Client: The target is the chaperone NapD from Colwelliaceae.

Target sequence: MTSETTKQAEFHVASFVAQITPTCEDEFKDLITAIPGAEVHAISETGKIVFTIEATQQYIIGNYIDTIKSNTGLLTLAPVYHQYITEE

Starting binder sequence: SRKKYMILLIERNLKILERPEPITYEEFLGILDIIVYARSQVGLSPKVGITPEILILDEEEKKKYHKDPEFKKKMKEYLEWALKKVKAQ

Consultant: Every structure and every verdict on binding here comes from prediction, not measurement.

Client: In the first trial, does the binder variant R2E+L29F bind more strongly than the starting design?

Consultant: No, predicted binding weakens greatly. R2, on binder helix 1, lies against target F11 and forms a salt bridge with target E54, which glutamate would probably repel. L29, on binder helix 2, meets target Y81. The variant has no reliable placement, so neither mutation can be singled out, and both are dropped.

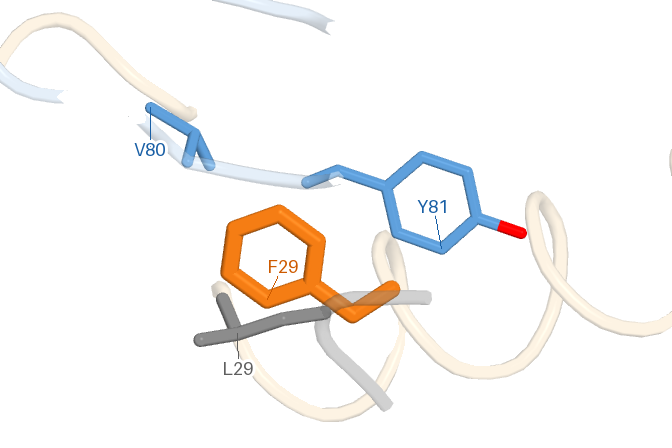
L29F near target V80 and Y81, with the old side chain gray, the new one orange and target residues blue. Each close-up shows one of several predicted models, with close polar atoms joined by dashes; some don't hold up in repeat predictions, and the text doesn't count them.

Client: Could you check whether R12V+I56F gives the target a stronger partner?

Consultant: No, a much weaker one is predicted. Binder R12, on helix 1, hydrogen-bonds to target Q83 and the Y84 backbone, which a valine side chain cannot do. Binder I56, on helix 3, rests against target K48 and V50, where phenylalanine may be too bulky. The new contacts are uncertain, and the start stands.

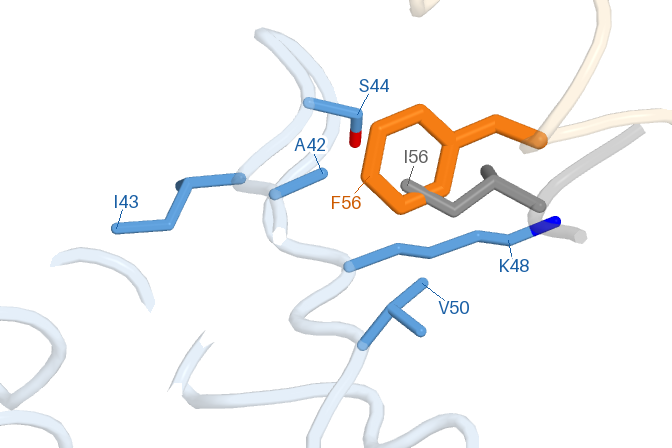
I56F beside target S44, K48 and V50.

Client: If N13H+Y37K were made, would it lose grip on the target?

Consultant: Yes, its predicted grip loosens sharply. Binder N13 hydrogen-bonds to target Q83, while binder Y37, on helix 2, covers target F11 and V13 and hydrogen-bonds to target E54. Lysine suits that acid's charge but probably cannot replace the ring. No dependable complex emerges to test this, and neither mutation stays.

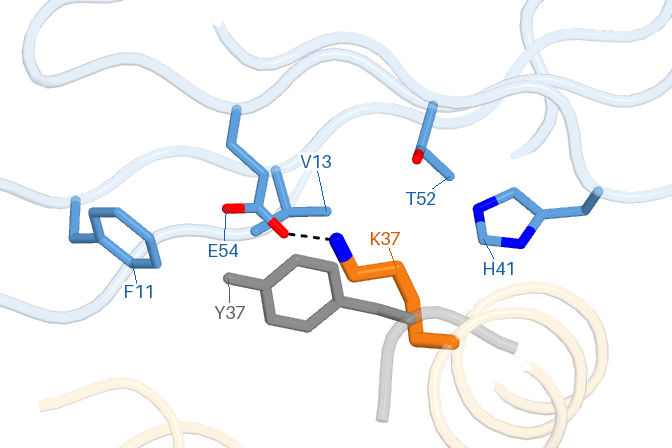
Y37K among target F11, V13 and E54.

Client: Does Y5V+L29Y bring about stronger binding than the start?

Consultant: No, modelled binding is far weaker. Binder Y5, on helix 1, touches target F11, I85 and E87, hydrogen-bonding to the last. Valine is shorter and less suited to a helix, while tyrosine at binder position 29 adds bulk beside target Y81. Either could matter, but the variant's position is unresolved. The start remains.

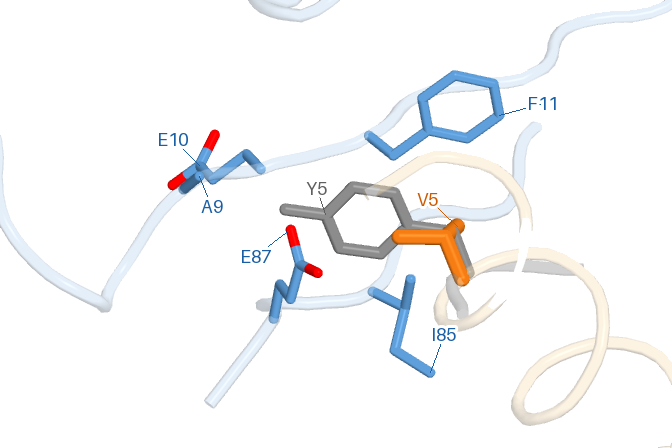
Y5V near target F11, I85 and E87.

Client: Does R2L+K4M give the target a stronger partner?

Consultant: No, a far weaker one in the prediction, so it is set aside. Binder R2 and K4 form salt bridges with target E54 and E87, respectively. Both replacements are hydrophobic and uncharged, so lost attraction to these acids is a plausible cause, though there is no trustworthy structure to show it.

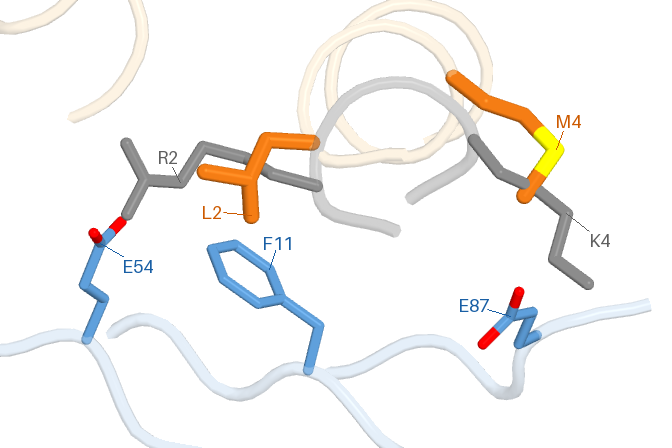
R2L+K4M with target F11, E54 and E87.

Client: Would Y5M+Q41Y lose grip on the target?

Consultant: No, its predicted grip tightens greatly. Binder M5 keeps contact with target F11 and E87, without tyrosine's hydrogen bond. On helix 2, binder Q41 grazes target E39 and E54, whereas Y41 makes no lasting contact. Elsewhere, binder L9 and D33 gain contacts with target Q83, and the binder's V36 backbone hydrogen-bonds to target H41. Flexible methionine may let the helices settle better, but neither mutation is isolated. This becomes the best design so far.

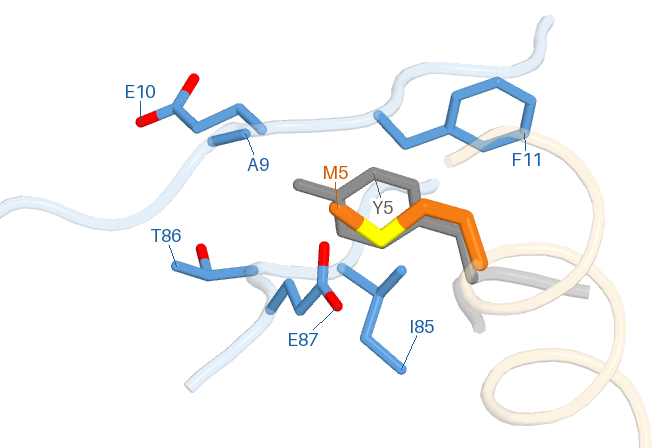
Y5M beside target F11, I85 and E87.

Client: Does adding R2Q+E26R strengthen binding over that design?

Consultant: No, computed binding falls steeply, with no clear docking arrangement. Glutamine cannot reproduce the salt bridge from binder R2 to target E54. Binder E26, on helix 2, only brushes target Y81, although reversing its charge could also contribute. Neither mutation is kept.

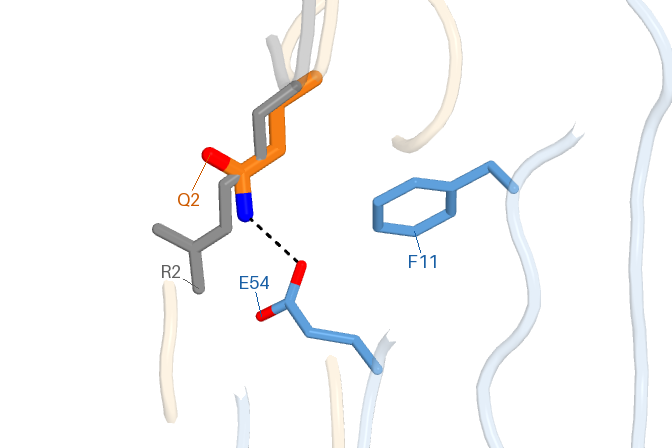
R2Q near target F11 and E54.

Client: Could you check whether E26D+E53V makes a stronger partner?

Consultant: No, it is expected to be much weaker, and is discarded. Binder E26 has little contact to lose, and binder E53, on helix 3, leans on target A42. The variant cannot be placed reliably, and these modest contacts hardly explain the drop. Both replacements favor helices less than glutamate, which may matter.

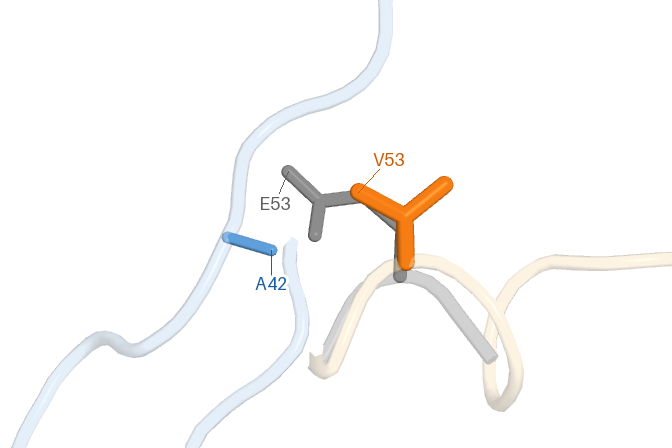
E53V next to target A42.

Client: If R39M+I56V were made, would its grip loosen?

Consultant: Yes, severely, according to the prediction. Binder R39, on helix 2, forms a salt bridge with target E39 and a hydrogen bond with target H41, roles that methionine is ill suited to fill. I56V shortens the side chain facing target K48 and V50. Both losses are plausible, though the new geometry is unknown. The pair is dropped.

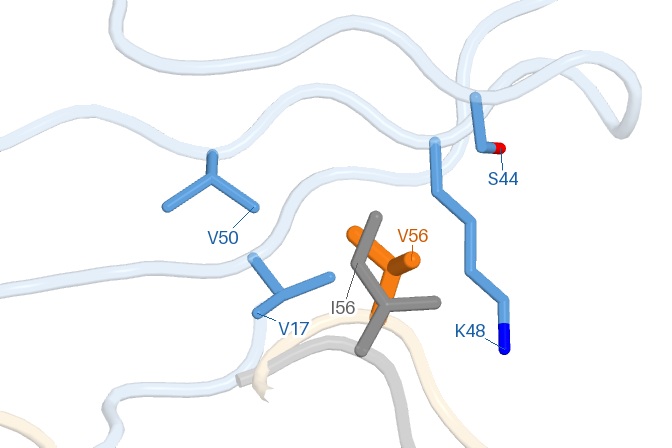
I56V among target V17, S44, K48 and V50.

Client: Does E26V+R39S bind more strongly than the best design so far?

Consultant: No, predicted binding is much weaker. Binder V26 meets target Y81 more fully than glutamate does, but binder S39 loses the salt bridge to target E39 and scarcely reaches target H41. Binder R2, D33 and Y37 also lose contacts. These losses seem to outweigh the added packing, and neither mutation carries forward.

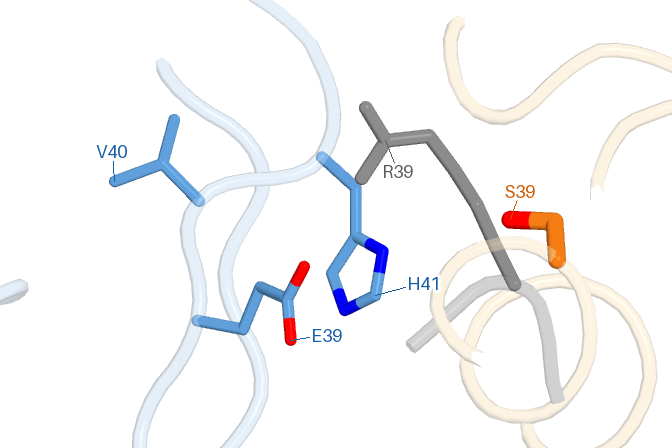
R39S beside target E39, V40 and H41.

Client: Does R2M+P52F offer the target a stronger partner?

Consultant: No, a far weaker one is computed, with no credible bound structure. Methionine lacks the charge that pairs binder R2 with target E54. Binder P52, on helix 3, sits against target H41, where a large ring might not fit. The best design so far is unchanged.

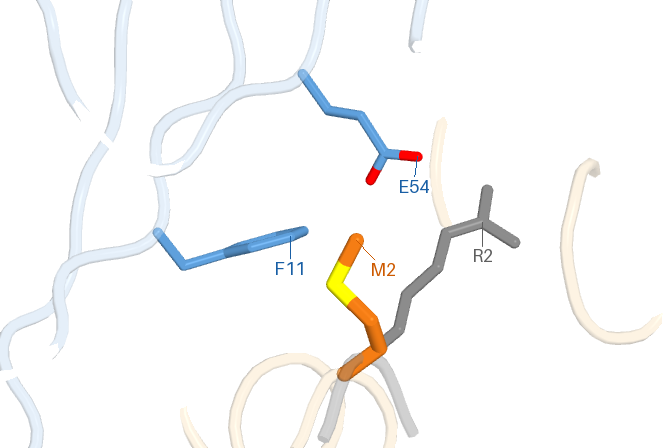
R2M with target F11 and E54.

Client: Would S40T+L55I lose grip?

Consultant: Yes, its modelled grip loosens greatly, so it is left behind. Binder S40, on helix 2, hydrogen-bonds to target E39, and binder L55, on helix 3, nestles against target V50 and V80. Both mutations look conservative, but each adds a branch next to the backbone, which may strain a helix or crowd the interface. The new contacts remain undetermined.

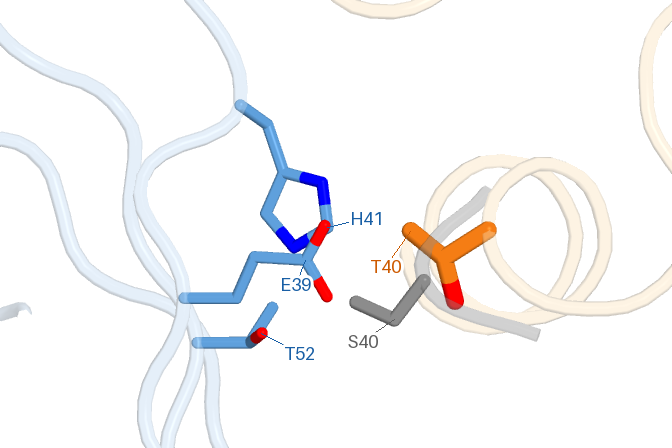
S40T near target E39, H41 and T52.

Client: Does M5F+Y37R bring about stronger binding?

Consultant: No, predicted binding weakens sharply. Binder F5 adds contacts with target A9 and I85. Binder R37 gains a salt bridge to target E54 and a hydrogen bond to the target's A14 backbone, but leaves target F11. Binder R2 also leaves that ring, and binder D33 loses contacts with target Y81 and the S15 backbone. The new interactions apparently cost too much of the existing fit, and both mutations are dropped.

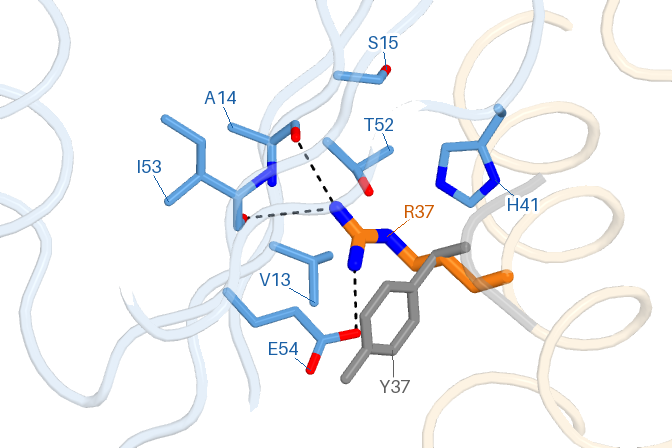
Y37R among target V13, A14, T52 and E54.

Client: Could you check whether K4R+H66A gives the target a stronger partner?

Consultant: Yes, a stronger partner is predicted. Binder R4 keeps lysine's salt bridge to target E87, while binder position 66, on helix 4, has no sustained target contact as either residue. Binder L8 even loses its contact with target I85, so the contacts do not explain the gain. Both mutations join the best design so far.

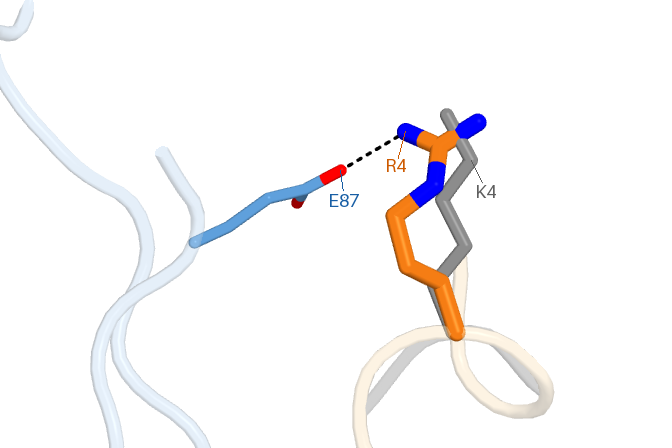
K4R next to target E87.

Client: If E53F+I56Y were added, would the binder lose grip?

Consultant: Yes, its expected grip is far looser. Binder E53 meets target A42, and binder I56 meets target K48 and V50. Aromatic rings may overcrowd this face of helix 3, although no convincing complex is available to confirm that. Neither is retained.

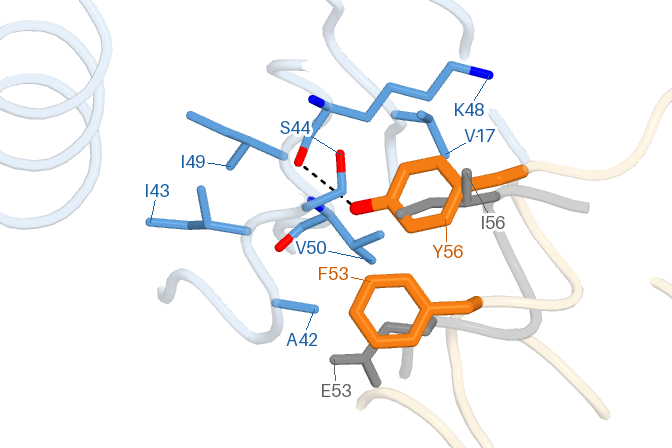
E53F+I56Y near target A42, K48 and V50.

Client: Does S40G+Y41Q bind more strongly than the best design so far?

Consultant: Yes, stronger binding is predicted. Binder G40 gives up serine's hydrogen bond to target E39, and the restored binder Q41 skims target E39 and E54. Binder M6 now reaches target F11 and binder D33 reaches target V13, while other contacts go, including the salt bridge from binder R4 to target E87. Smaller side chains may let the binder reseat itself, but their separate effects are unknown. Both carry forward.

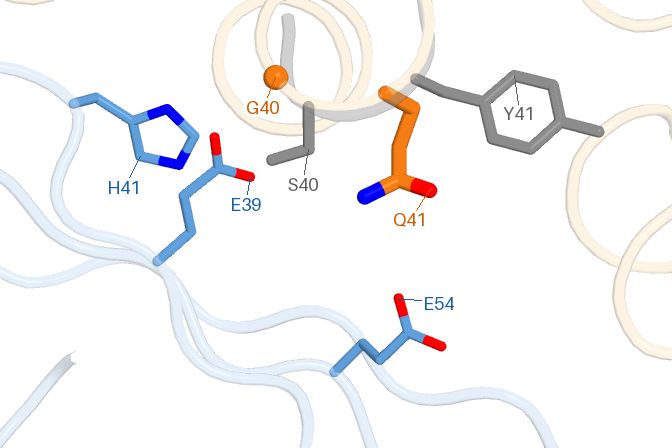
S40G+Y41Q beside target E39, H41 and E54.

Client: Does R2E+R12E make a stronger partner than that design?

Consultant: No, the model gives a much weaker one. Binder E2 still touches target F11 but puts negative charge close to target E54. Binder E12 loses arginine's hydrogen bonds to target Q83 and Y84. Other helix 1 contacts shift, with gains at target I85 that apparently cannot offset the repulsion and lost bonds. The pair is discarded.

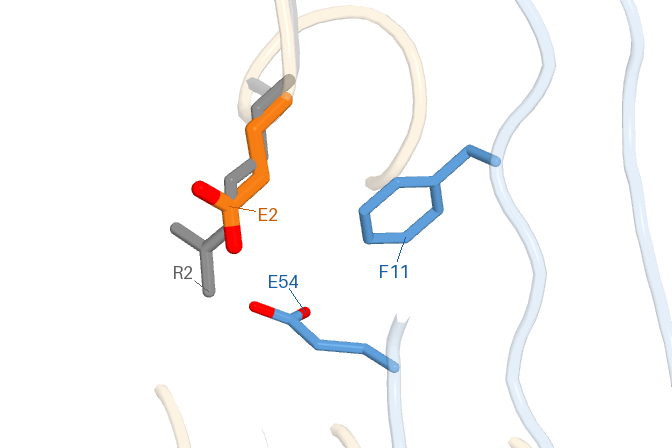
R2E near target F11 and E54.

Client: Would L9F+D33K lose grip on the target?

Consultant: Yes, its predicted grip loosens drastically. Binder L9, on helix 1, fits among target F11, Q83 and I85, where phenylalanine may be too large. Binder D33, on helix 2, hydrogen-bonds to target S15 and Q83, and a long, positive lysine is unlikely to preserve that network. The variant finds no settled placement and is not kept.

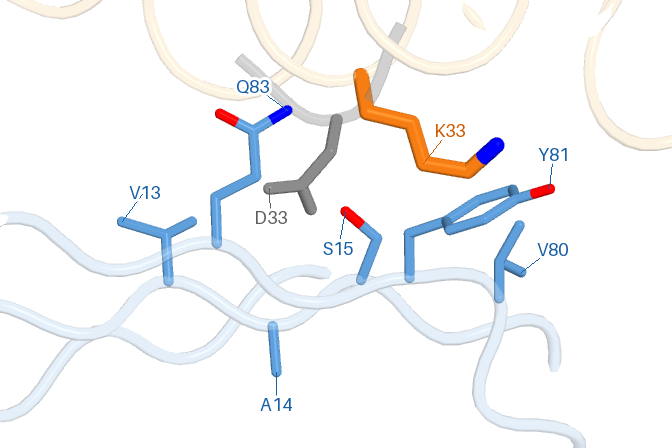
D33K among target V13, S15, Y81 and Q83.

Client: Which design ranks best overall?

Consultant: The one carrying K4R+Y5M+S40G+H66A, with binder position 41 back at glutamine. Its predicted binding is far better than the start's, and its modelled interface is confident.

Final sequence: SRKRMMILLIERNLKILERPEPITYEEFLGILDIIVYARGQVGLSPKVGITPEILILDEEEKKKYAKDPEFKKKMKEYLEWALKKVKAQ

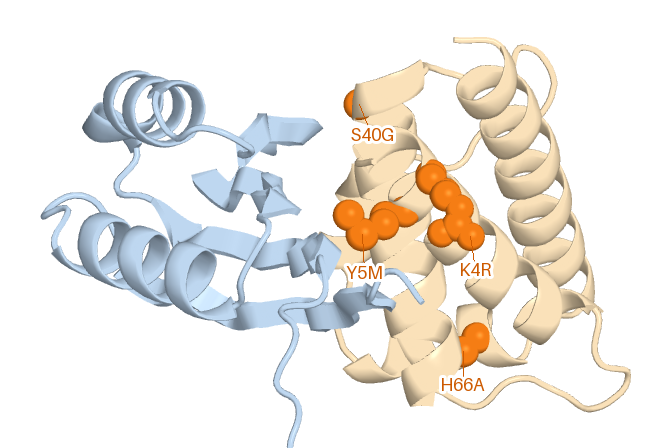
The whole final complex, with the target pale blue, the binder pale orange and side chains that differ from the start as orange spheres.

Client: What does this target want from a binder?

Consultant: The predictions favor hydrophobic cover for the target's strands, with well-placed polar partners. Around target F11, that means flexible or aliphatic binder residues M5, M6 and L9, plus aromatic Y37 and positive R2, both of which also engage target E54. Target Q83 takes hydrogen bonds from binder R12, N13, D33 and the G30 backbone, with D33 also bonding to target S15. Binder L29 covers target Y81, compact V36 and P52 meet target H41, and aliphatic L55 and I56 cover target V50. Glycine is accommodated at binder position 40.

The predictions disfavor variants that remove arginine at binder positions 2, 12 or 39, put positive residues at 33 or 37, or place aromatic rings at 9, 29, 52, 53 or 56. Because the mutations come in pairs, these preferences are inferences, best supported at position 2, where every variant lacking arginine is predicted to bind far more weakly.